Substitutions in an antibody Fv against an actinomycete transcriptional regulator

The target is a transcriptional regulator from Actinomycetes, or possibly one domain of it: MNTTLTARCARSEGWWAVEVPEVPGLFTQARRLDQVPEAVVDAASLLTGRSRAELEGAVVQVLEES

The starting Fv, numbered sequentially along each chain: VH: QVQLQESGPGLVKPSETLSLTCTVSGGSVSEQGILWGWIRQPPGKGLEWIGSINYGGNTYYNPSLKSRVTISVDTSKNQFSLKMNSMTAADTAVYYCARSDYYASRSFRGIITNGFDYWGQGTLVTVSS VL: QSALTQPPSVSGAPGQRVAISCTGSSANIGAGPGVHWYQQLPRTAPKLLIYGNSKRPSGVPDRFSGSQSGTSASLVITGLQPEDEADYFCQSDEGGRITAVFGTGTKVTVL

In silico complex, binder last:
């Protein structure tokens, strides 16, 4: 996967709810925003099988109002 | 029917590296949606997850063991393996390989696993001088 | 990574009901990924008994049931039978991570 992973983050009940539209079905969550990239890479690596090295550099966080 | 079988030495010297292999039959280590895991159990004690690996070779480790654990997959032999460095007496345990499926859940907003539904028979690893 | 807390033992007479508690935190059970339960007979591998809080794999009798509320879960065995004498372990994952956290284990004794 050579495309950007757009981590759309919204606050939800003590968690940041995260959706990544570039990976079908990728939904995750984190307690703090600084934890979002790791949560995204964990889920993306599991769903796509791509290496962490490819994925770690692709995450761009976008804060959304909910 | 998926079957898992652990193999490797039953005796390891202190400070040495444990190397175990799990052979999968009736299924493929390359199957998407599967986590292949290693779990251990000291005699008379509880279960401790060591780590898991998926079809892409990505690993997920217990934070307390992560610094000395490497899990790998060999698709040509339909196997996955555990290496654990710097073994001590506290690492004496039965080591199990196991399989769990997973899926993405929109309602949970994350990855859900369905537990480990297939286990190997386990292999006792004793660490002694 | 702390283990989930279970009572060390519970006991009951044949035909009775026993319940096993599993207590975690907001980071694991409370995050809602689902709680799994395993039965381990002496000198055997664990066997998946309940998954996703309350679902039974094929072949598991309906006298085994599970539930989750807040940061805790419970396994209930009704109609207790001698073959139910075993160790029982719960498991939950952590929210937002790919992990597996086991409980401390409960020995069920059939009197």
């Amino acid at each position: 996967m050579n495309t950007t992973l757009t981590a759309r983050c919204a606050r939800s009940e003590g968690w940041w709810a995260v959706e990544v539209p570039e990976v079908p079905g990728l939904f995750t969550q984190a307690r703090r925003l600084d934890q979002v990239p790791e949560a995204v890479v964990d889920a993306a690596s599991l769903l796509t099988g791509r290496s962490r090295a490819e994925l770690e550099g692709a995450v761009v966080q976008v804060l959304e109002e909910s | 029917q998926v079957q898992l079988q652990e193999s490797g030495p039953g005796l390891v010297k202190p400070s040495e590296t444990l190397s175990l292999t799990c052979t999968v039959s009736g299924g493929s280590v390359s199957e998407q949606g599967i986590l292949w895991g290693w779990i251990r159990q000291p005699p008379g004690k509880g279960l401790e997850w060591i780590g898991s690996i998926n079809y892409g070779g990505n690993t997920y480790y217990n934070p307390s063991l992560k610094s000395r654990v490497t899990i790998s997959v060999d698709t040509s032999k339909n196997q996955f393996s555990l290496k654990m460095n710097s073994m001590t007496a506290a690492d004496t345990a039965v080591y199990y390989c196991a399989r769990s499926d997973y899926y993405a859940s929109r309602s949970f907003r994350g990855i859900i696993t369905n537990g480990f539904d297939y286990w190997g028979q386990g292999t006792l690893v004793t660490v002694s001088s | 990574q702390s283990a989930l807390t279970q009572p060390p033992s519970v006991s009951g007479a044949p035909g009775q009901r026993v319940a096993i508690s599993c207590t975690g935190s907001s980071a694991n059970i409370g995050a809602g990924p689902g709680v799994h339960w395993y039965q381990q007979l002496p000198r055997t591998a664990p066997k998946l008994l309940i998954y996703g809080n309350s679902k039974r794999p094929s072949g598991v009798p309906d006298r085994f049931s599970g539930s989750q509320s807040g940061t805790s879960a419970s396994l209930v065995i009704t109609g207790l039978q001698p073959e139910d004498e075993a160790d029982y372990f719960c498991q939950s994952d952590e929210g937002g991570r790919i992990t597996a956290v086991f409980g401390t284990g409960t020995k069920v004794t059939v009197l």

All structures and effects described here come from computation, with no experimental measurement behind them.

1. What does heavy I111W do in CDR-H3? It is expected to reduce affinity sharply. In the parent (the best design so far), Ile111 packs against Ala43, Leu46 and Leu47 of a target helix. The mutant cannot be placed reliably on the target, which suggests that an indole is too large for this hydrophobic site.

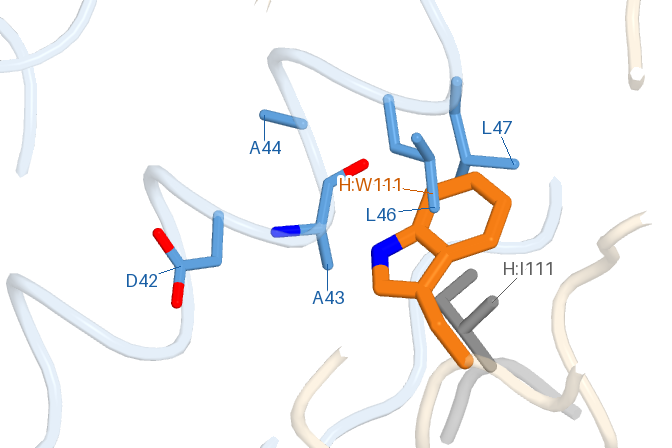
Heavy I111W overlaid on the parent's pose near target Ala43, Leu46 and Leu47, with the old side chain gray, the new one orange and target residues blue. These views use one predicted model apiece and draw its polar contacts as dashes; the description keeps to bonds found in a majority of the models.

2. How does heavy S105F + light G96Y fare? The predicted effect is negative. Heavy Ser105 only grazes target Phe27, while light Gly96 lies at the edge of contact with target Thr28, Gln29, Ala39 and Asp42. With aromatic rings at both positions, the binding mode becomes uncertain. Either ring may lack room.

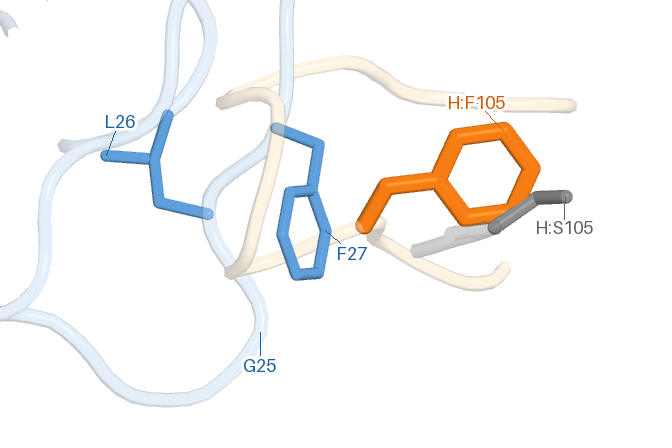
Heavy S105F overlaid on the parent's pose, with target Gly25, Leu26 and Phe27.

3. What follows from heavy T59D + I111L? The pair is predicted to be deleterious. Thr59 in CDR-H2 hydrogen-bonds through its backbone to target Arg52, and Ile111 sits against the helix. No dependable model of the complex emerges. An aspartate near an arginine looks attractive and leucine matches isoleucine in size, but charge and volume alone are apparently poor guides here.

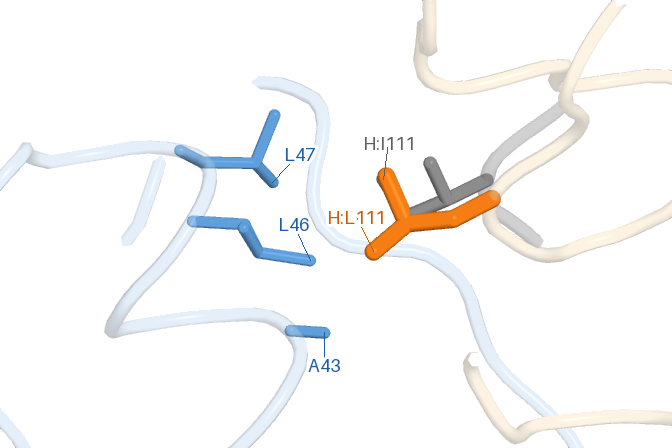
Heavy I111L with target Ala43, Leu46 and Leu47.

4. What is the effect of heavy Y60F + Y103E? It is expected to enhance affinity, and this mutant becomes the parent. Tyr60 in CDR-H2 hydrogen-bonds to target Ser45 and the Leu46 backbone, and packs on Leu46. Phe60 gives up the bonds but rests against both Asp42 and Leu46, so the ring may matter more than the hydroxyl. Position 103 has no lasting target contact before or after. Heavy Asn58 also gains contact with target Ser51, while heavy Ala104 loosens from Leu47. Neither substitution can be credited separately.

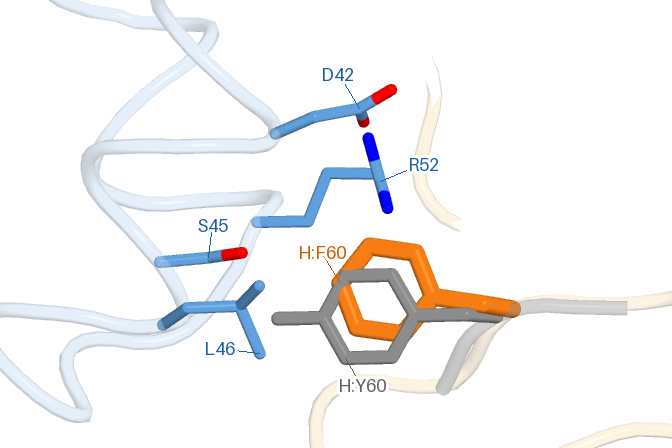
Heavy Y60F with target Asp42, Ser45, Leu46 and Arg52.

5. What happens with heavy R109S + G110H? The predicted effect is strongly negative. In the parent, Arg109 leans on target Ala17, and Gly110 forms a main-chain hydrogen bond with Phe27 of a target strand. The mutant has no trustworthy pose. Shortening the arginine could cost packing, and a side chain at 110 could obstruct the close approach of the backbones.

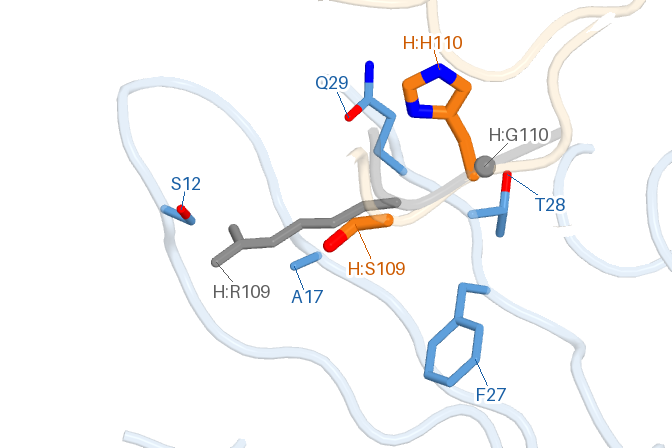
Heavy R109S + G110H with target Ser12, Ala17, Phe27, Thr28 and Gln29.

6. How does heavy Y55V + light G95S compare with the parent? It is inferior by the score. Heavy Tyr55 covers target Gly49 and hydrogen-bonds to the backbone of Thr48 and Gly49, whereas valine makes no persistent contact. Light Ser95 improves on the glycine's faint contacts, packing on target Trp15 and bonding to Gln29. Heavy Asn58 gains a bond to the target Ser45 backbone, but heavy Thr59 loses its bond to Arg52. The CDR-H2 losses seem to outweigh the gains.

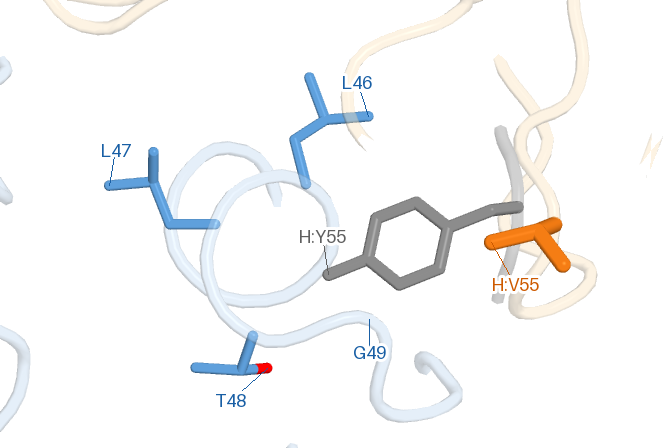
Heavy Y55V with target Leu46, Leu47, Thr48 and Gly49.

7. What comes of heavy G56L + G110L? The pair is predicted to be highly deleterious. Gly56 in CDR-H2 just brushes target Gly49, and Gly110 bonds to the Phe27 backbone. With the two leucines, the complex cannot be modelled with confidence. Crowding at 110 would fit mutant 5 as well, although neither mutant isolates that position.

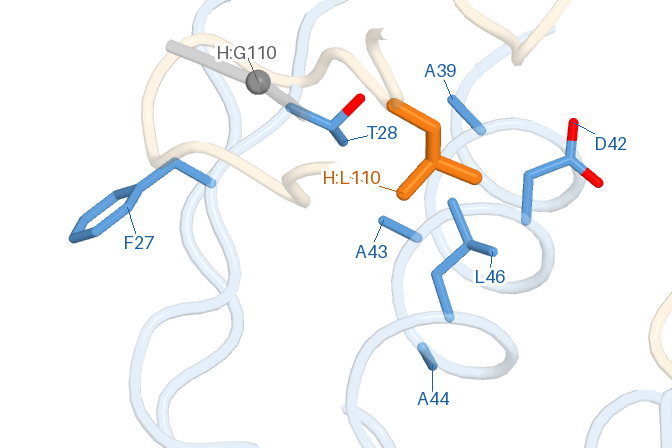
Heavy G110L overlaid on the parent's pose, with target Phe27, Thr28, Ala39, Asp42 and Ala43.

8. What does heavy F60L do? It is expected to reduce affinity. Leucine still reaches target Leu46 but loses the ring's contact with Asp42. Nearby, heavy Asn54 and Tyr55 lose hydrogen bonds to the backbone of target Ser45 and Gly49, respectively, while heavy Asn58 gains one to Ser45. A flat ring probably spans this helix surface better than a branched chain.

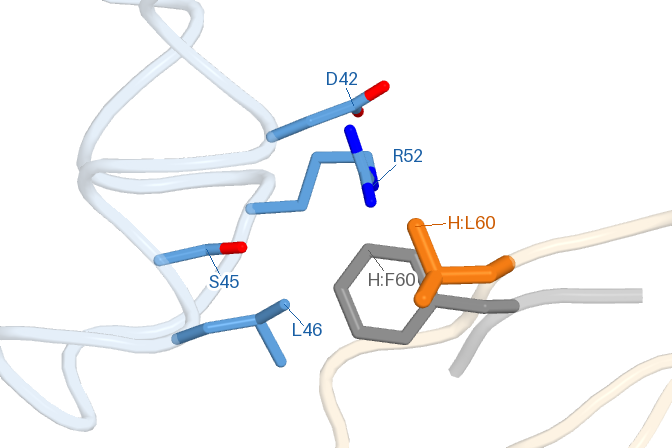
Heavy F60L with target Asp42, Ser45, Leu46 and Arg52.

9. And heavy R106K, in CDR-H3? This substitution is predicted to be beneficial and is carried forward. Arg106 lies against target Phe27, while lysine keeps the positive charge but has no stable contact. The contacts do not explain the gain, though they suggest that the arginine's packing is dispensable.

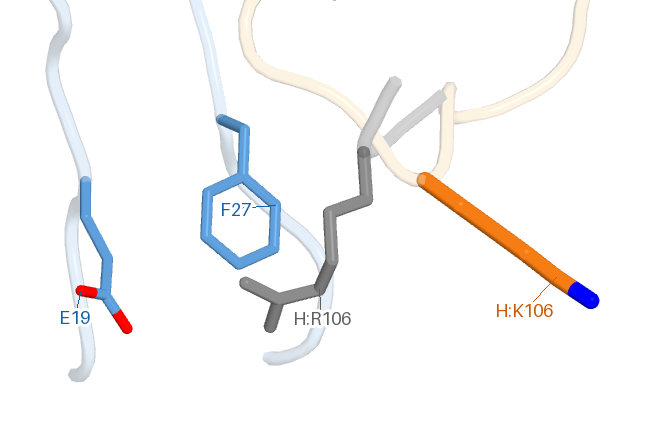
Heavy R106K with target Glu19 and Phe27.

10. What results from heavy F60L + light G96S? A large drop in affinity is expected. Heavy Leu60 now holds neither target Asp42 nor Leu46, and light Ser96 makes no regular contact where glycine skimmed the surface. Heavy Asn58 and Thr59 lose their bonds to target Arg52, and light Ser26 its bond to Arg31. New contacts from heavy Asn58 to target Ser45 and heavy Arg109 to Gln29 apparently do not compensate. The serine may add to the harm seen in mutant 8, but the parents differ.

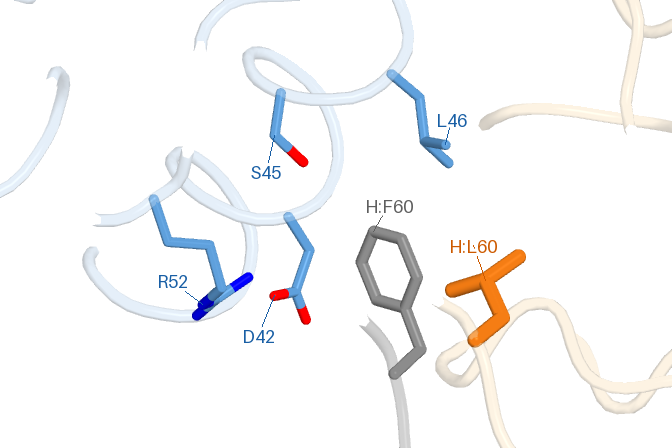
Heavy F60L with target Asp42, Ser45, Leu46 and Arg52.

11. How does heavy Y55G + Y102M perform? It is far inferior by the score. Tyr55 covers target Gly49, and Tyr102 in CDR-H3 both packs on Leu46 and hydrogen-bonds to its backbone. Without them, no convincing pose is found. Glycine has no side chain and methionine cannot donate the hydrogen bond, so the grip on the helix end and adjoining loop may fail.

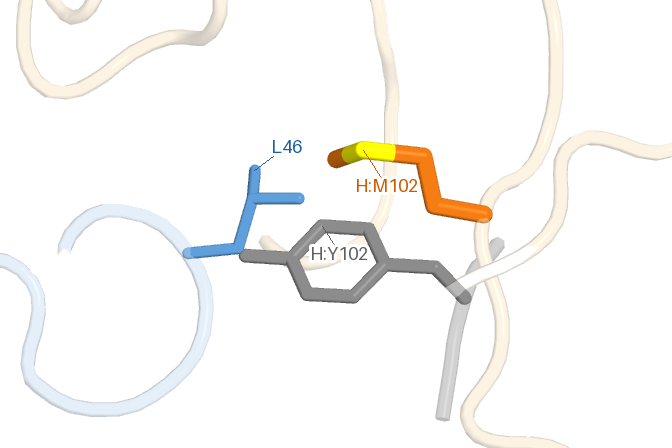
Heavy Y102M with target Leu46.

12. What about heavy F60L + Y102I? The predicted effect is strongly negative. Both original rings press on target Leu46, and with aliphatic replacements the Fv's placement is unresolved. Hydrophobicity alone seems insufficient around this leucine, although F60L is already unfavorable by itself and the share due to Y102I is unknown.

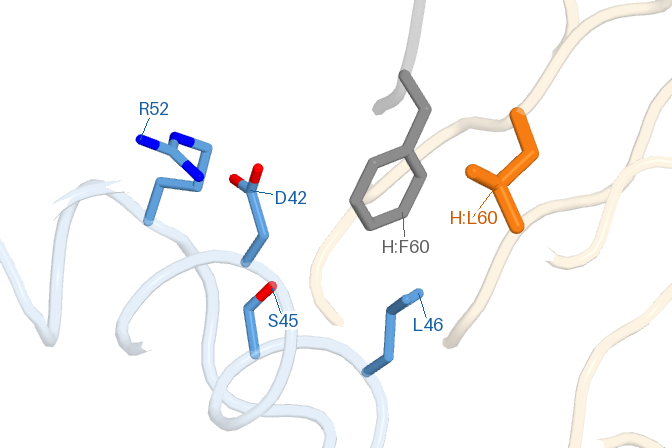
Heavy F60L with target Asp42, Ser45, Leu46 and Arg52.

13. Where does heavy Y55F + Y102H stand? It is predicted to be deleterious. Phe55 does not keep the tyrosine's contact with target Gly49. His102 still packs on Leu46 but lacks the backbone bond, perhaps because it is shorter. Heavy Ile111 also slips off Leu46, while light Arg97 and Ile98 gain contacts with target Asp42. The weaker hold on Leu46 may account for the result.

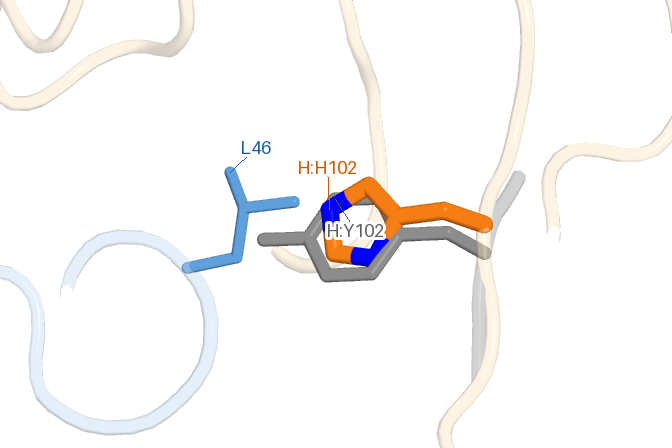
Heavy Y102H with target Leu46.

14. What does heavy N54Q + G56L bring to CDR-H2? Affinity is expected to fall. Gln54 packs on target Leu46 as asparagine does, and Leu56 makes fuller contact with Gly49 than glycine. Heavy Asn58 and Arg109 gain bonds to the backbone of target Ser45 and Thr28, respectively, yet heavy Ile111 loses Leu46. The larger side chains may shift the helix away from CDR-H3.

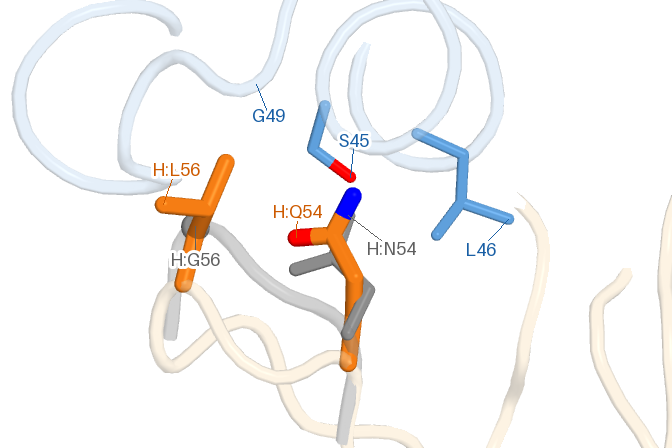
Heavy N54Q + G56L with target Ser45, Leu46 and Gly49.

15. What is the consequence of heavy A104Y? It is predicted to be very deleterious. Ala104 in CDR-H3 makes only glancing contact with target Gly25 and Leu47, and tyrosine leaves the binding mode undefined. The gap beside the alanine is probably too narrow for a ring.

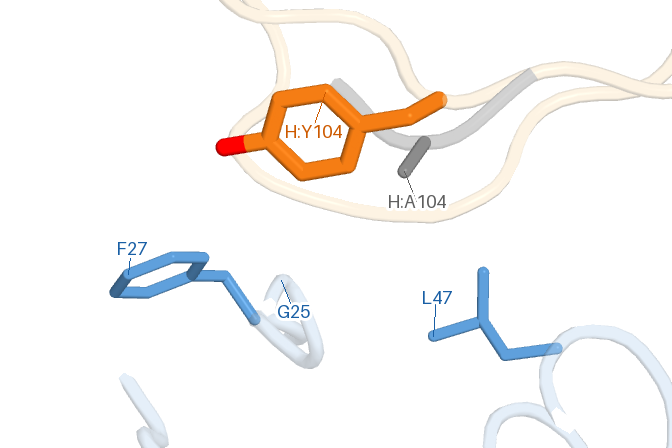
Heavy A104Y with target Gly25, Phe27 and Leu47.

16. How does heavy Y55H + G56A turn out? The predicted effect is positive, making this the new parent. His55 gives up the tyrosine's contact with target Gly49, but Ala56 now packs there, and heavy Asn58 gains a bond to the target Ser45 backbone. A methyl group may cover this loop without the bulk of the leucine in mutants 7 and 14, though the two substitutions are not tested apart.

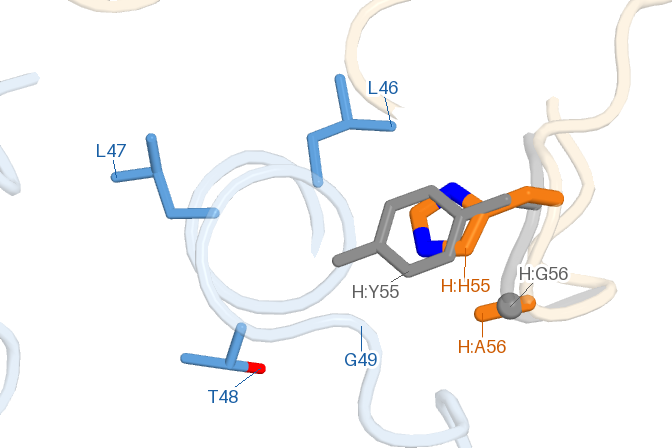
Heavy Y55H + G56A with target Leu46, Leu47, Thr48 and Gly49.

17. What happens with heavy F60D + G110M? It is expected to reduce affinity greatly. Phe60 rests on target Asp42 and Leu46, and in this parent Gly110 only skims Phe27 and Thr28. The mutant yields no credible arrangement. Aspartate would put a negative charge beside Asp42 and remove the cover from Leu46, while methionine may crowd the strand.

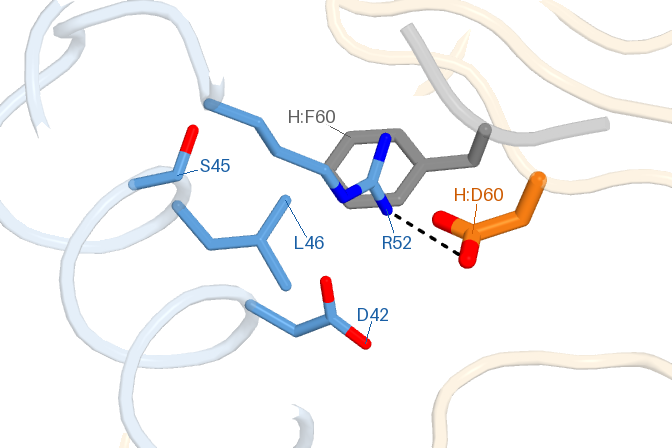
Heavy F60D with target Asp42, Ser45, Leu46 and Arg52.

18. What does heavy F108D do in CDR-H3? It is inferior by the score. Phe108 packs on target Ala17 and Gln29 and forms a main-chain hydrogen bond with Gln29. Aspartate loses these contacts and merely brushes Phe27 and Thr28. A short, charged side chain is probably a poor substitute for a ring lying across the strands.

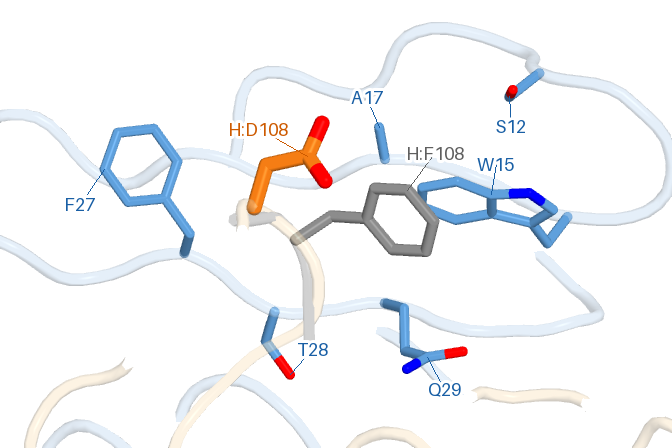
Heavy F108D with target Ala17, Phe27, Thr28 and Gln29.

The best design overall is mutant 16, which carries heavy Y55H + G56A + Y60F + Y103E + R106K. It is far superior to the start by the score, and its modelled interface is of moderate confidence.

Its sequence is: VH: QVQLQESGPGLVKPSETLSLTCTVSGGSVSEQGILWGWIRQPPGKGLEWIGSINHAGNTFYNPSLKSRVTISVDTSKNQFSLKMNSMTAADTAVYYCARSDYEASKSFRGIITNGFDYWGQGTLVTVSS VL: QSALTQPPSVSGAPGQRVAISCTGSSANIGAGPGVHWYQQLPRTAPKLLIYGNSKRPSGVPDRFSGSQSGTSASLVITGLQPEDEADYFCQSDEGGRITAVFGTGTKVTVL

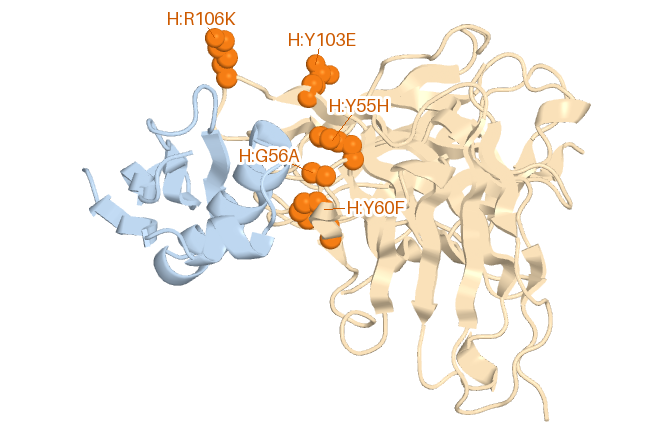
The final complex, with the target pale blue, the Fv pale orange and side chains that differ from the start as orange spheres.

The predictions favor a binder that surrounds target Leu46, using heavy Asn54, Phe60, Tyr102 and Ile111 together with light Ile98. Phenylalanine does best among the residues tried at heavy 60, and every mutant that replaces Tyr102 or Ile111 fares worse. At the adjoining target loop, heavy His55 with a small Ala56 is favored, while heavy Asn58 and Thr59 hydrogen-bond to target Ser45, Arg50 and Arg52. On the strands, the ring of heavy Phe108 covers target Ala17 and Gln29, and light Ala31 meets Trp15 and Gln29. Light Arg97 forms salt bridges with target Glu38 and Asp42, and light Ser26 bonds to Arg31, though these light-chain positions are never varied.

Away from that core, the favored design has lysine at heavy 106 and glutamate at heavy 103, neither with a steady target contact. The predictions argue against large rings at heavy 104 and 111, leucine at heavy 60, and aspartate at heavy 108. On the weaker evidence of paired substitutions, they also favor keeping glycine at heavy 110 and light 96, and avoiding bulk at heavy 56 and 105 or an acid at heavy 60.